A protein surface that mixes aromatic rings with charged groups makes two demands of a partner: it must cover nonpolar faces without stranding a charge away from water. The site considered here is such a surface, formed mostly by helices and loops of the TIR-like domain-containing Thoeris protein ThsB from Chitinophagaceae. The binder is a nanobody. All structures and binding outcomes described here come from computation, not from measurement.

Target sequence: MTRKVFFSFHYKRDIVRVSRIRNSGIVTSNYEKSSFLDHADWESIQRKGSSAIKDWIDSQLIGSTVTCVLIGSETNDREWVHYEIEQSVLRKNAVLGVYVHNMKDFNGNVDRPGFNPLAKHKINGYDLQLIAPVYDWELHDGYRSFGGWIDQAVSKFKHIGHFRG

Starting nanobody: QVQLQESGGGLVQPGGSLRLSCAASGSTSIFDFMGWYRQDPGKGRELVALIDSDGKASYAGSVKGRFTISRDNAKNTVYLEMSSLKPEDTAVYYCNAGFLLNGRLLGEFWGQGTQVTVSS

A model of the two together, with the target as the first chain:
């Protein structure tokens, strides 16, 4: 049974870095990713506003057991990232963060680190960041380690009795 | 429903040139980005070139100076002009396009791929 991972990220700033992770062999061969809207659904969301976007996010979380937040320099500033974290906790998904800023862009440059968006959230009255592990894709060899990171996050959330699957 | 259709792939000798095209149908909105990926057998897809709705292009280091991405918003089409082709450019090339809302990726679409083979 293939584990479904919900990825939360700010695509515009981090498009190269996020693309390398989401489209890497380690991710595409081992995990199911959330689906994306077709054009008709996207146009509907543009007309209906924020409630349609929340409904869409909720639908993409269905069936997932792990939420992986890809953390770039601006990720903490994105409202929908925080909504996704909140809903992930309510659904009892395991949650982890992965810094992406040390990955090189097309010009060979790294980015500045961002604030950890998990720091703004709680789980069972505790700070989420004390439970949800955080890694760095480049410094901690994410290509080889990602599977282990998922297992560690799942183990931590099972230990506190807050894991749906 | 959005469909992306690539064309222009084929067999070419080292040093040769190819022009890939990808036409989008089923969308009345301009994509926030369009791009090209390539995939070797048994590997993930590698982002090769990206172009935003304003025409600002960026390229992977391995193709910079040899490949040029462009888009025609009126035709909802993206192009990849490939020159000075090398055997290591051999791959299936995939067209990609998507929509953003406040930086959030909401819609992402892929073509079926077109084979590019650089061989003597």
């Amino acid at each position: 049974m293939t584990r479904k991972v919900f990825f939360s990220f700010h695509y515009k700033r981090d498009i190269v870095r996020v693309s390398r992770i989401r489209n890497s062999g380690i991710v595409t061969s081992n995990y199911e990713k959330s689906s994306f809207l077709d054009h008709a659904d996207w146009e509907s969301i543009q007309r209906k506003g924020s409630s349609a976007i929340k409904d869409w996010i909720d639908s993409q979380l269905i069936g997932s057991t792990v939420t992986c937040v890809l953390i770039g320099s601006e990720t903490n500033d994105r409202e929908w990232v925080h909504y996704e974290i909140e809903q992930s906790v309510l659904r009892k998904n395991a949650v982890l963060g992965v810094y992406v800023h040390n990955m090189k862009d097309f010009n060979g440059n790294v980015d500045r680190p961002g604030f950890n968006p998990l720091a703004k959230h709680k789980i069972n009255g505790y700070d989420l960041q004390l439970i949800a592990p955080v890694y760095d894709w480049e410094l901690h060899d994410g290509y080889r380690s990602f599977g282990g990171w998922i297992d560690q996050a799942v183990s931590k959330f099972k230990h506190i009795g807050h894991f749906r699957g | 429903q959005v469909q992306l259709q690539e064309s222009g792939g084929g067999l070419v000798q080292p040093g040769g040139s190819l022009r890939l095209s990808c036409a989008a149908s089923g969308s009345t909105s301009i994509f926030d980005f369009m791009g090209w990926y390539r995939q070797d057998p048994g590997k993930g897809r590698e982002l090769v070139a990206l172009i935003d709705s304003d025409g600002k292009a960026s390229y992977a280091g391995s193709v910079k100076g040899r490949f040029t991405i462009s888009r025609d918003n009126a035709k909802n089409t993206v192009y990849l002009e490939m020159s000075s082709l090398k055997p290591e450019d051999t791959a299936v090339y995939y067209c990609n396009a998507g929509f953003l809302l406040n930086g959030r990726l909401l819609g992402e679409f892929w073509g079926q791929g077109t084979q590019v083979t650089v061989s003597s």

Residues are numbered sequentially along each chain, not by an antibody convention. The nanobody meets the site with its three binding loops, CDR1, CDR2 and CDR3, and with part of its framework. Each mutation is made in the baseline, the best design so far, which is initially the starting nanobody.

## Trial 1: S58A

Ser58, in CDR2, lies against the target's Phe106, and S58A removes its hydroxyl. The predicted effect on binding is to leave it essentially as it is.

Alanine keeps the Phe106 contact, which suggests that the hydroxyl contributes little. Elsewhere, the binder's Arg104 settles closer against target Glu84, while its Phe109 parts from target Leu37. The baseline stands.

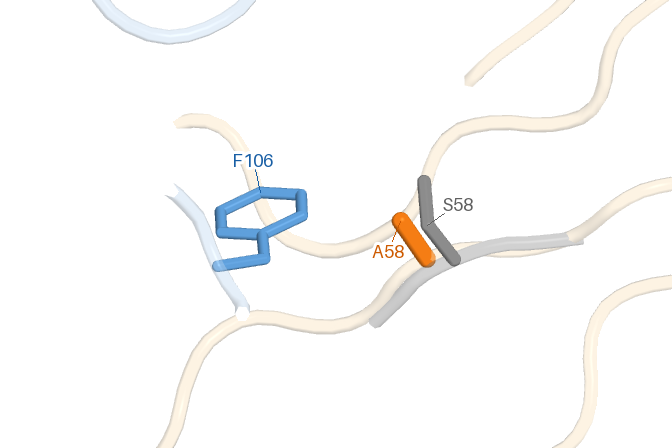
S58A beside target Phe106, with the old side chain in gray, the new one in orange and the target in blue. Only one of the repeated predictions is pictured each time, with dashes for its possible hydrogen bonds; the text goes by what most predictions agree on, which may be fewer bonds.

## Trial 2: S27L

Ser27, in CDR1, only grazes the target's His39. S27L is worth a look because, for all its added bulk, it hardly moves predicted binding.

Leucine does rest against His39, but binder Phe109 again loses target Leu37. The changes may offset each other, or this peripheral contact may be worth little. Serine stays.

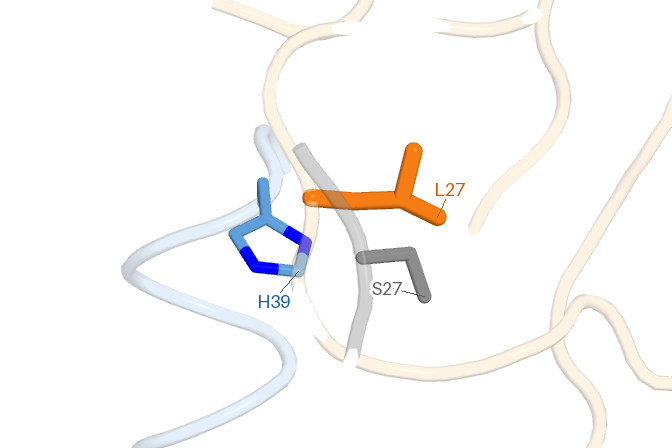
S27L and target His39.

## Trial 3: L105D

Leu105, in CDR3, nestles against the target's Phe9 and Tyr11, and L105D substitutes a carboxylate. All told, the variant is predicted to bind far more weakly.

It cannot be placed reliably on the target, so its contacts are unknown. Aspartate would presumably have to shed water beside the two rings while offering them little nonpolar surface. Leucine is retained.

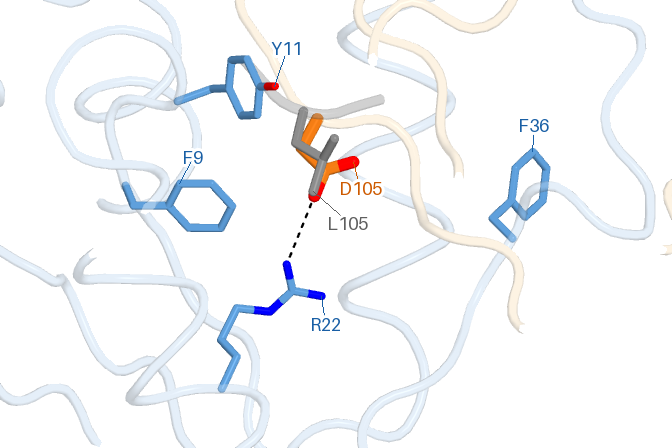
L105D with target Phe9, Tyr11, Arg22 and Phe36.

## Trial 4: G103L

Gly103, in CDR3, forms a main-chain hydrogen bond with the backbone of target Tyr11. If G103L is made, the binder is expected to bind worse.

Leucine reaches target Lys12, but the hydrogen bond disappears. Glycine tolerates backbone angles and close approaches that other residues resist, and the loop probably needs that freedom here. The mutation is dropped.

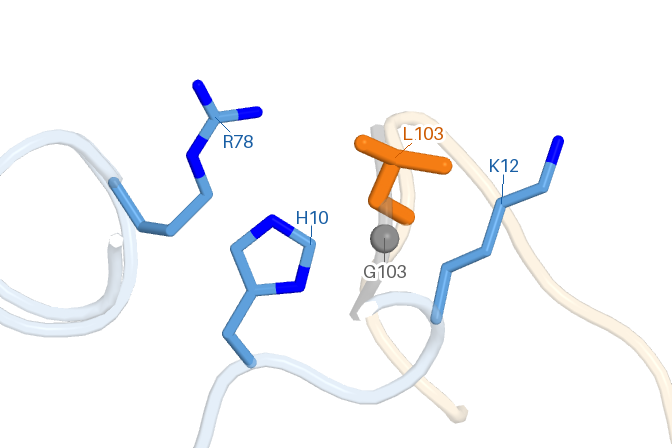
G103L with target His10, Lys12 and Arg78.

## Trial 5: E108I

Glu108, in CDR3, makes a salt bridge with the target's Arg22. The E108I variant is compared with the baseline, and its predicted binding is judged far worse.

No dependable bound arrangement emerges. Isoleucine can neither balance the arginine's charge nor accept its hydrogen bonds, so the likely cost is a cation left unpaired in the interface. Glutamate remains.

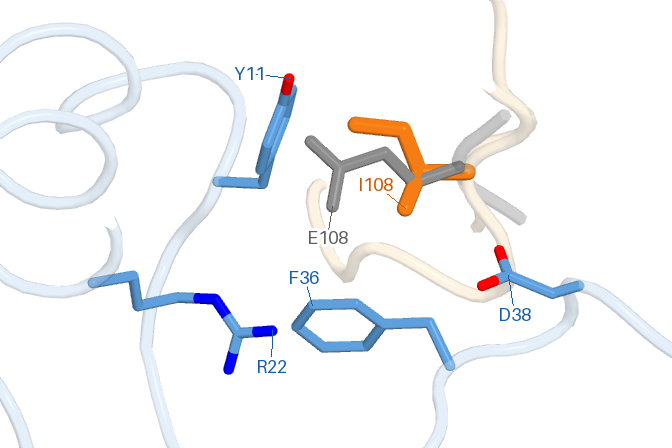
E108I with target Tyr11, Arg22, Phe36 and Asp38.

## Trial 6: S29D

Ser29, in CDR1, sits against the target's Trp42. For S29D, the computed effect on binding is essentially null.

Aspartate preserves that contact and adds a hydrogen bond to the tryptophan. Such a bond replaces bonds to water, which may explain why it brings no clear gain. The baseline is unchanged.

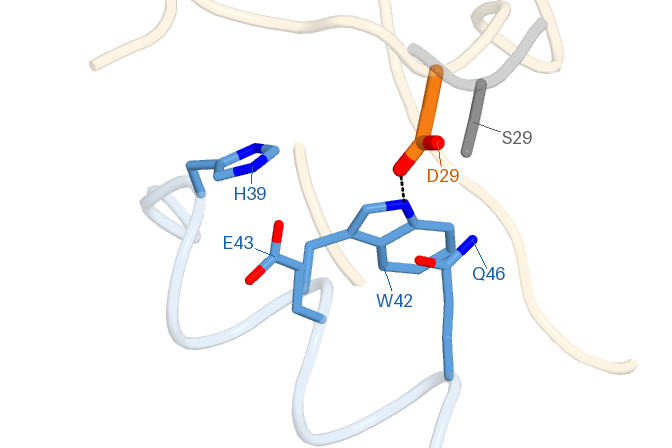
S29D with target His39, Trp42, Glu43 and Gln46.

## Trial 7: F33R

Phe33, in CDR1, covers the target's Tyr11 and Ile15. What F33R does to predicted binding is weaken it severely.

The variant's position on the target is too uncertain for contacts to be read. A rigid hydrocarbon ring suits this nonpolar patch, whereas arginine probably fills it poorly and brings a charge that is costly to bury. Phenylalanine is kept.

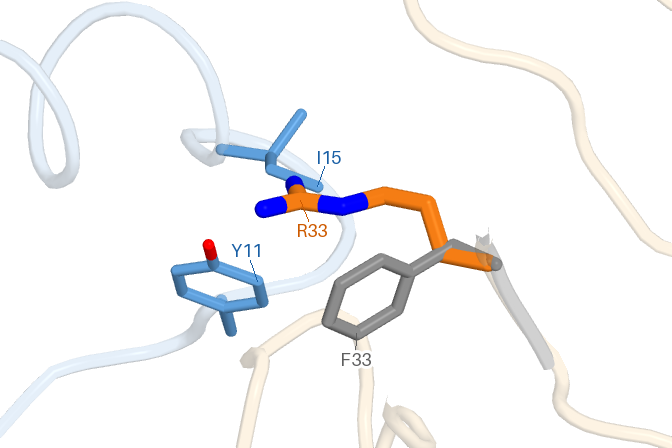
F33R near target Tyr11 and Ile15, with the variant superimposed on the earlier design's pose.

## Trial 8: G26N

Gly26, in CDR1, has only a glancing contact with the target's His39. G26N is instructive because it leaves modelled binding about where it was.

Asparagine comes no closer to engaging the histidine. This glycine, unlike Gly103, seems to have room for a side chain but little use for this one, and the mutation is not adopted.

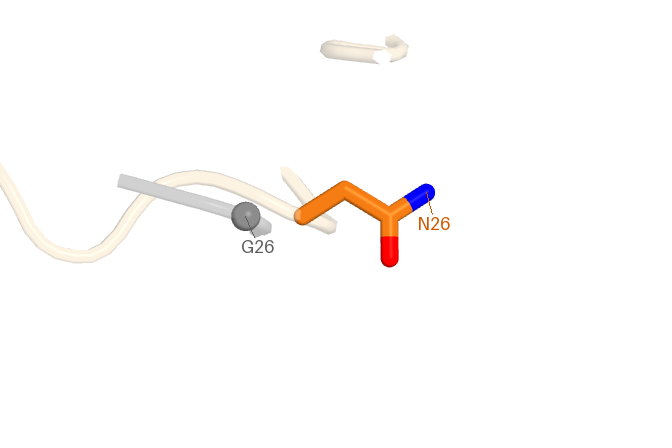
G26N, with no target residue near enough to be drawn.

## Trial 9: L105P

L105P puts proline at the CDR3 position where leucine meets the target's Phe9 and Tyr11. On balance, this variant is expected to bind far more weakly.

As with aspartate, no trustworthy complex is obtained. Proline is nonpolar, so unwanted charge cannot account for both results. Both replacements lack leucine's hydrocarbon reach toward the rings, and proline may also distort the loop. Leu105 stays.

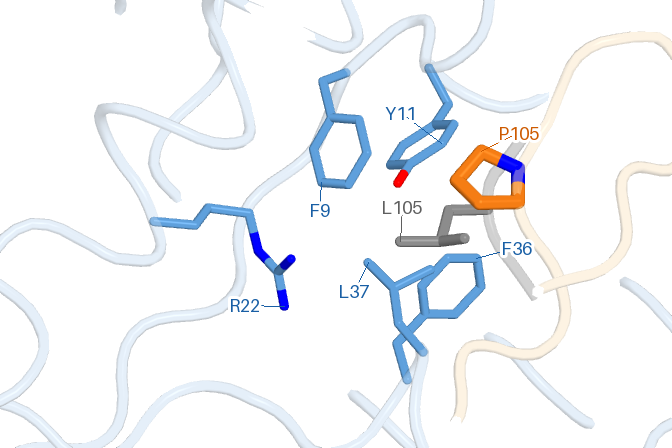
L105P with target Phe9, Tyr11, Arg22, Phe36 and Leu37.

## Trial 10: F109Y

Phe109, in CDR3, leans on the target's Leu37. If F109Y adds a hydroxyl to its ring, the binder is predicted to bind about equally well.

Tyrosine trades the nonpolar contact for a hydrogen bond to the Leu37 backbone. The exchange appears to be an even one, and phenylalanine remains in the baseline.

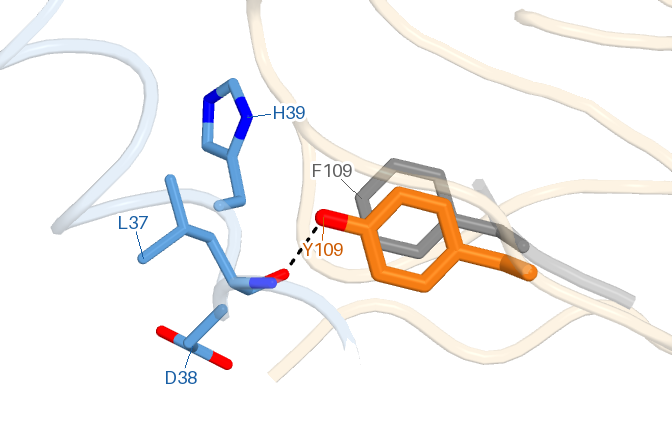
F109Y with target Leu37, Asp38 and His39.

## Trial 11: S58R

S58R replaces the small CDR2 serine beside target Phe106 with a long, cationic side chain. Set against the baseline, the variant is judged better in predicted binding.

Arginine touches the same phenylalanine and gains no new partner, so the contacts alone do not explain the result. Since alanine made no difference, a plausible reason is broader coverage of the ring, perhaps with a cation–π attraction. S58R enters the baseline.

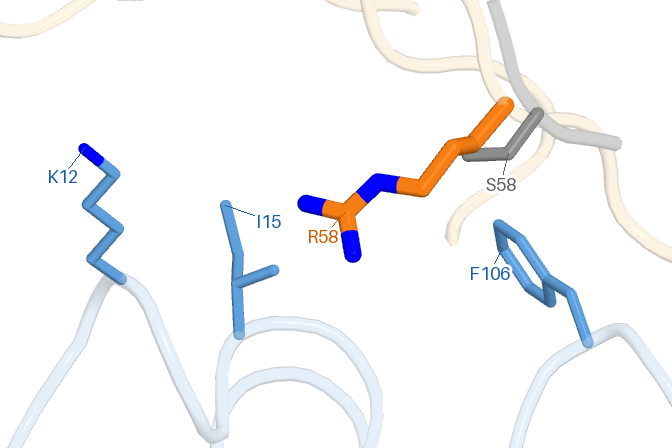
S58R with target Lys12, Ile15 and Phe106.

## Trial 12: L101R

Leu101, in CDR3, contacts the target's Ile53. The effect of L101R on predicted binding is negligible.

Arginine maintains the contact, probably through its methylene groups, with the charged tip free to reach water. That would explain why it is tolerated here but not at binder position 33. The baseline keeps Leu101, along with Arg58.

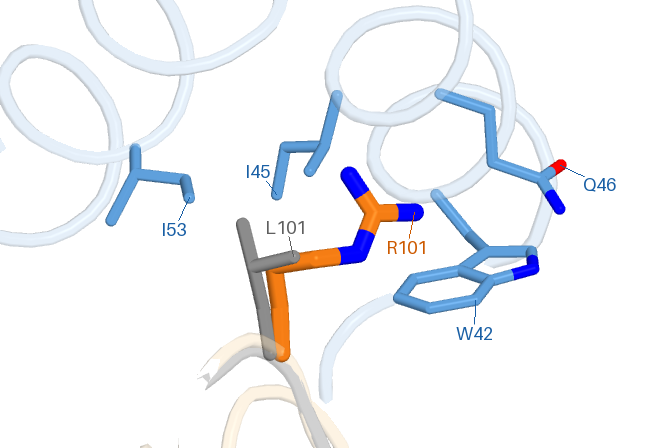
L101R with target Trp42, Ile45, Gln46 and Ile53.

## Trial 13: F99P

Phe99, in CDR3, rests against the indole of target Trp42. What F99P does to binding, as modelled, is weaken it.

Proline still touches Trp42, and the binder's Phe31 now meets it too. These contacts apparently do not make up for the broad aromatic face that is lost, and proline may also constrain the backbone. The mutation is set aside.

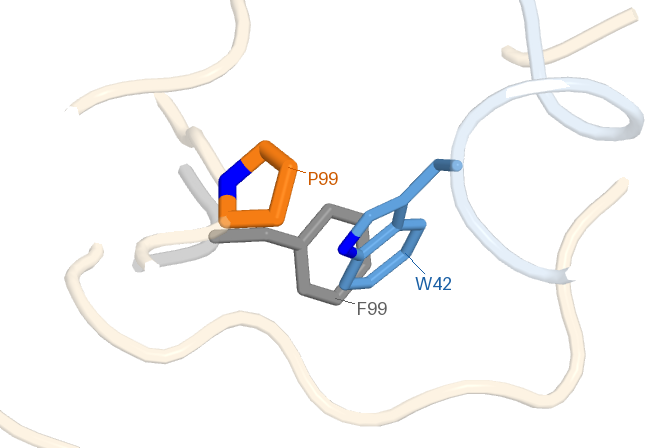
F99P and target Trp42.

## Trial 14: F99E

F99E exchanges the same CDR3 ring, the partner of target Trp42, for an acid. It merits attention because it impairs predicted binding.

Glutamate stays against Trp42 and hydrogen-bonds to target His39. The binder's Tyr37, Leu101 and Leu106 also pick up the target's Asn23, Gln46 and Leu37, respectively. More contacts thus need not mean a better interface. Taken with proline, the result suggests that Trp42 prefers a large nonpolar neighbor, and Phe99 is retained.

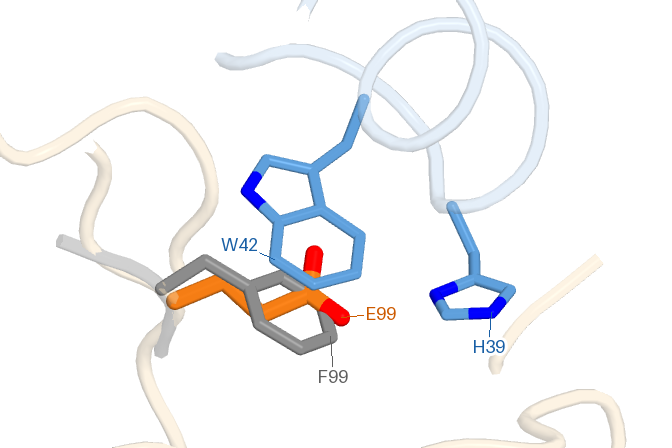
F99E with target His39 and Trp42.

## Trial 15: G98V

Gly98, near the start of CDR3, has no persistent contact with the target, and G98V gives it a branched side chain. Overall, the variant is predicted to bind more strongly.

Valine meets target Tyr11, while binder Phe33 gives up that ring and keeps target Ile15. Valine probably fills space beside the tyrosine and may also stiffen the base of the loop. G98V joins S58R in the baseline.

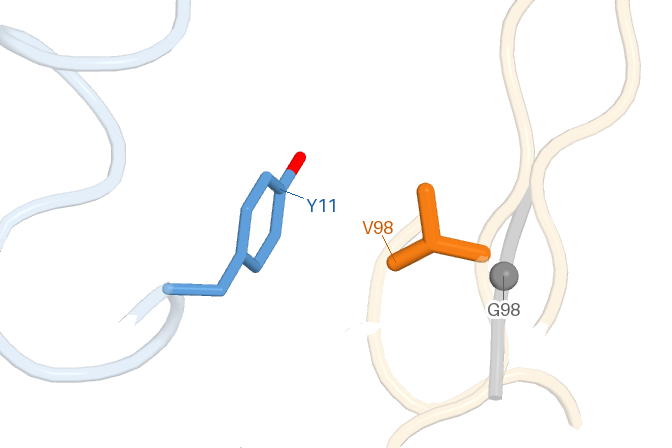
G98V and target Tyr11.

## Trial 16: F109I

In the current baseline, Phe109 of CDR3 lies against the target's Asp38. With F109I, the binder is expected to bind about as well as before.

Isoleucine makes no lasting contact with the target. Together with the tyrosine result, this implies that the side chain here contributes little. Phenylalanine is left in place.

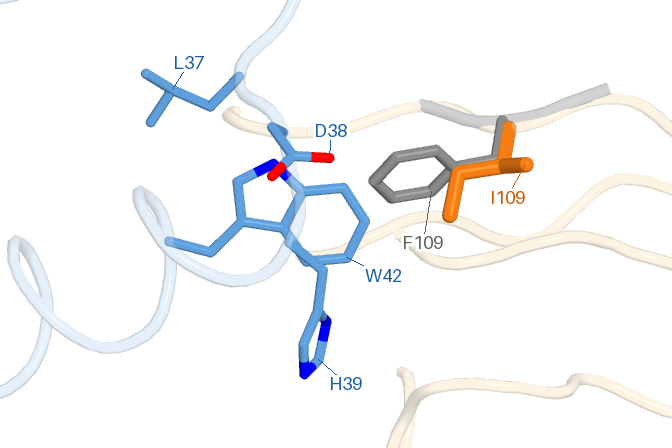
F109I with target Leu37, Asp38, His39 and Trp42.

## The resulting design

The best design is S58R+G98V. Its predicted binding is far better than that of the starting nanobody, although the modelled interface carries only moderate confidence.

Final sequence: QVQLQESGGGLVQPGGSLRLSCAASGSTSIFDFMGWYRQDPGKGRELVALIDSDGKARYAGSVKGRFTISRDNAKNTVYLEMSSLKPEDTAVYYCNAVFLLNGRLLGEFWGQGTQVTVSS

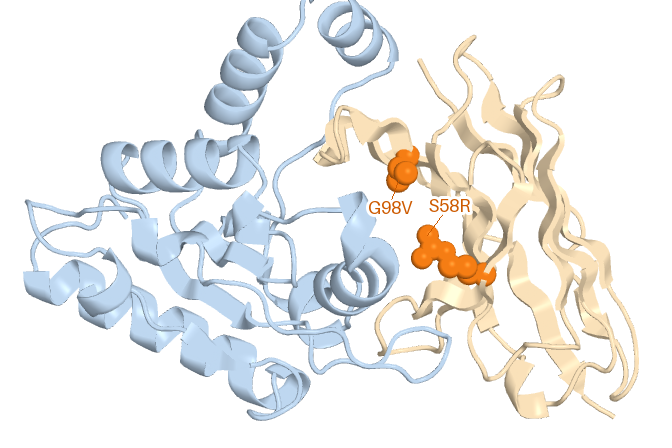
The final complex, with the target in pale blue, the binder in pale orange and the side chains that differ from the start as orange spheres.

## What the site asks of a binder

The predictions favor close nonpolar coverage around target Tyr11: binder Leu105 against it and target Phe9, Val98 alongside, and Phe33 over neighboring target Ile15. They also favor phenylalanine at binder position 99 for target Trp42, and arginine at 58 for target Phe106. Two polar features appear essential to preserve: the salt bridge from binder Glu108 to target Arg22, and the backbone hydrogen bond from binder Gly103 to target Tyr11.

Other modelled contacts go untested, including the salt bridge from binder Arg104 to target Glu84 and the framework hydrogen bonds to target Ser19, Asn23 and Asn107. Binder positions 26, 27, 29, 101 and 109 accept the substitutions tried without clear benefit.

The predictions argue against placing charge at binder positions 33, 99 or 105, proline at 99 or 105, bulk at 103, or a nonpolar residue at 108. An extra contact or hydrogen bond is not, by itself, enough to improve predicted binding.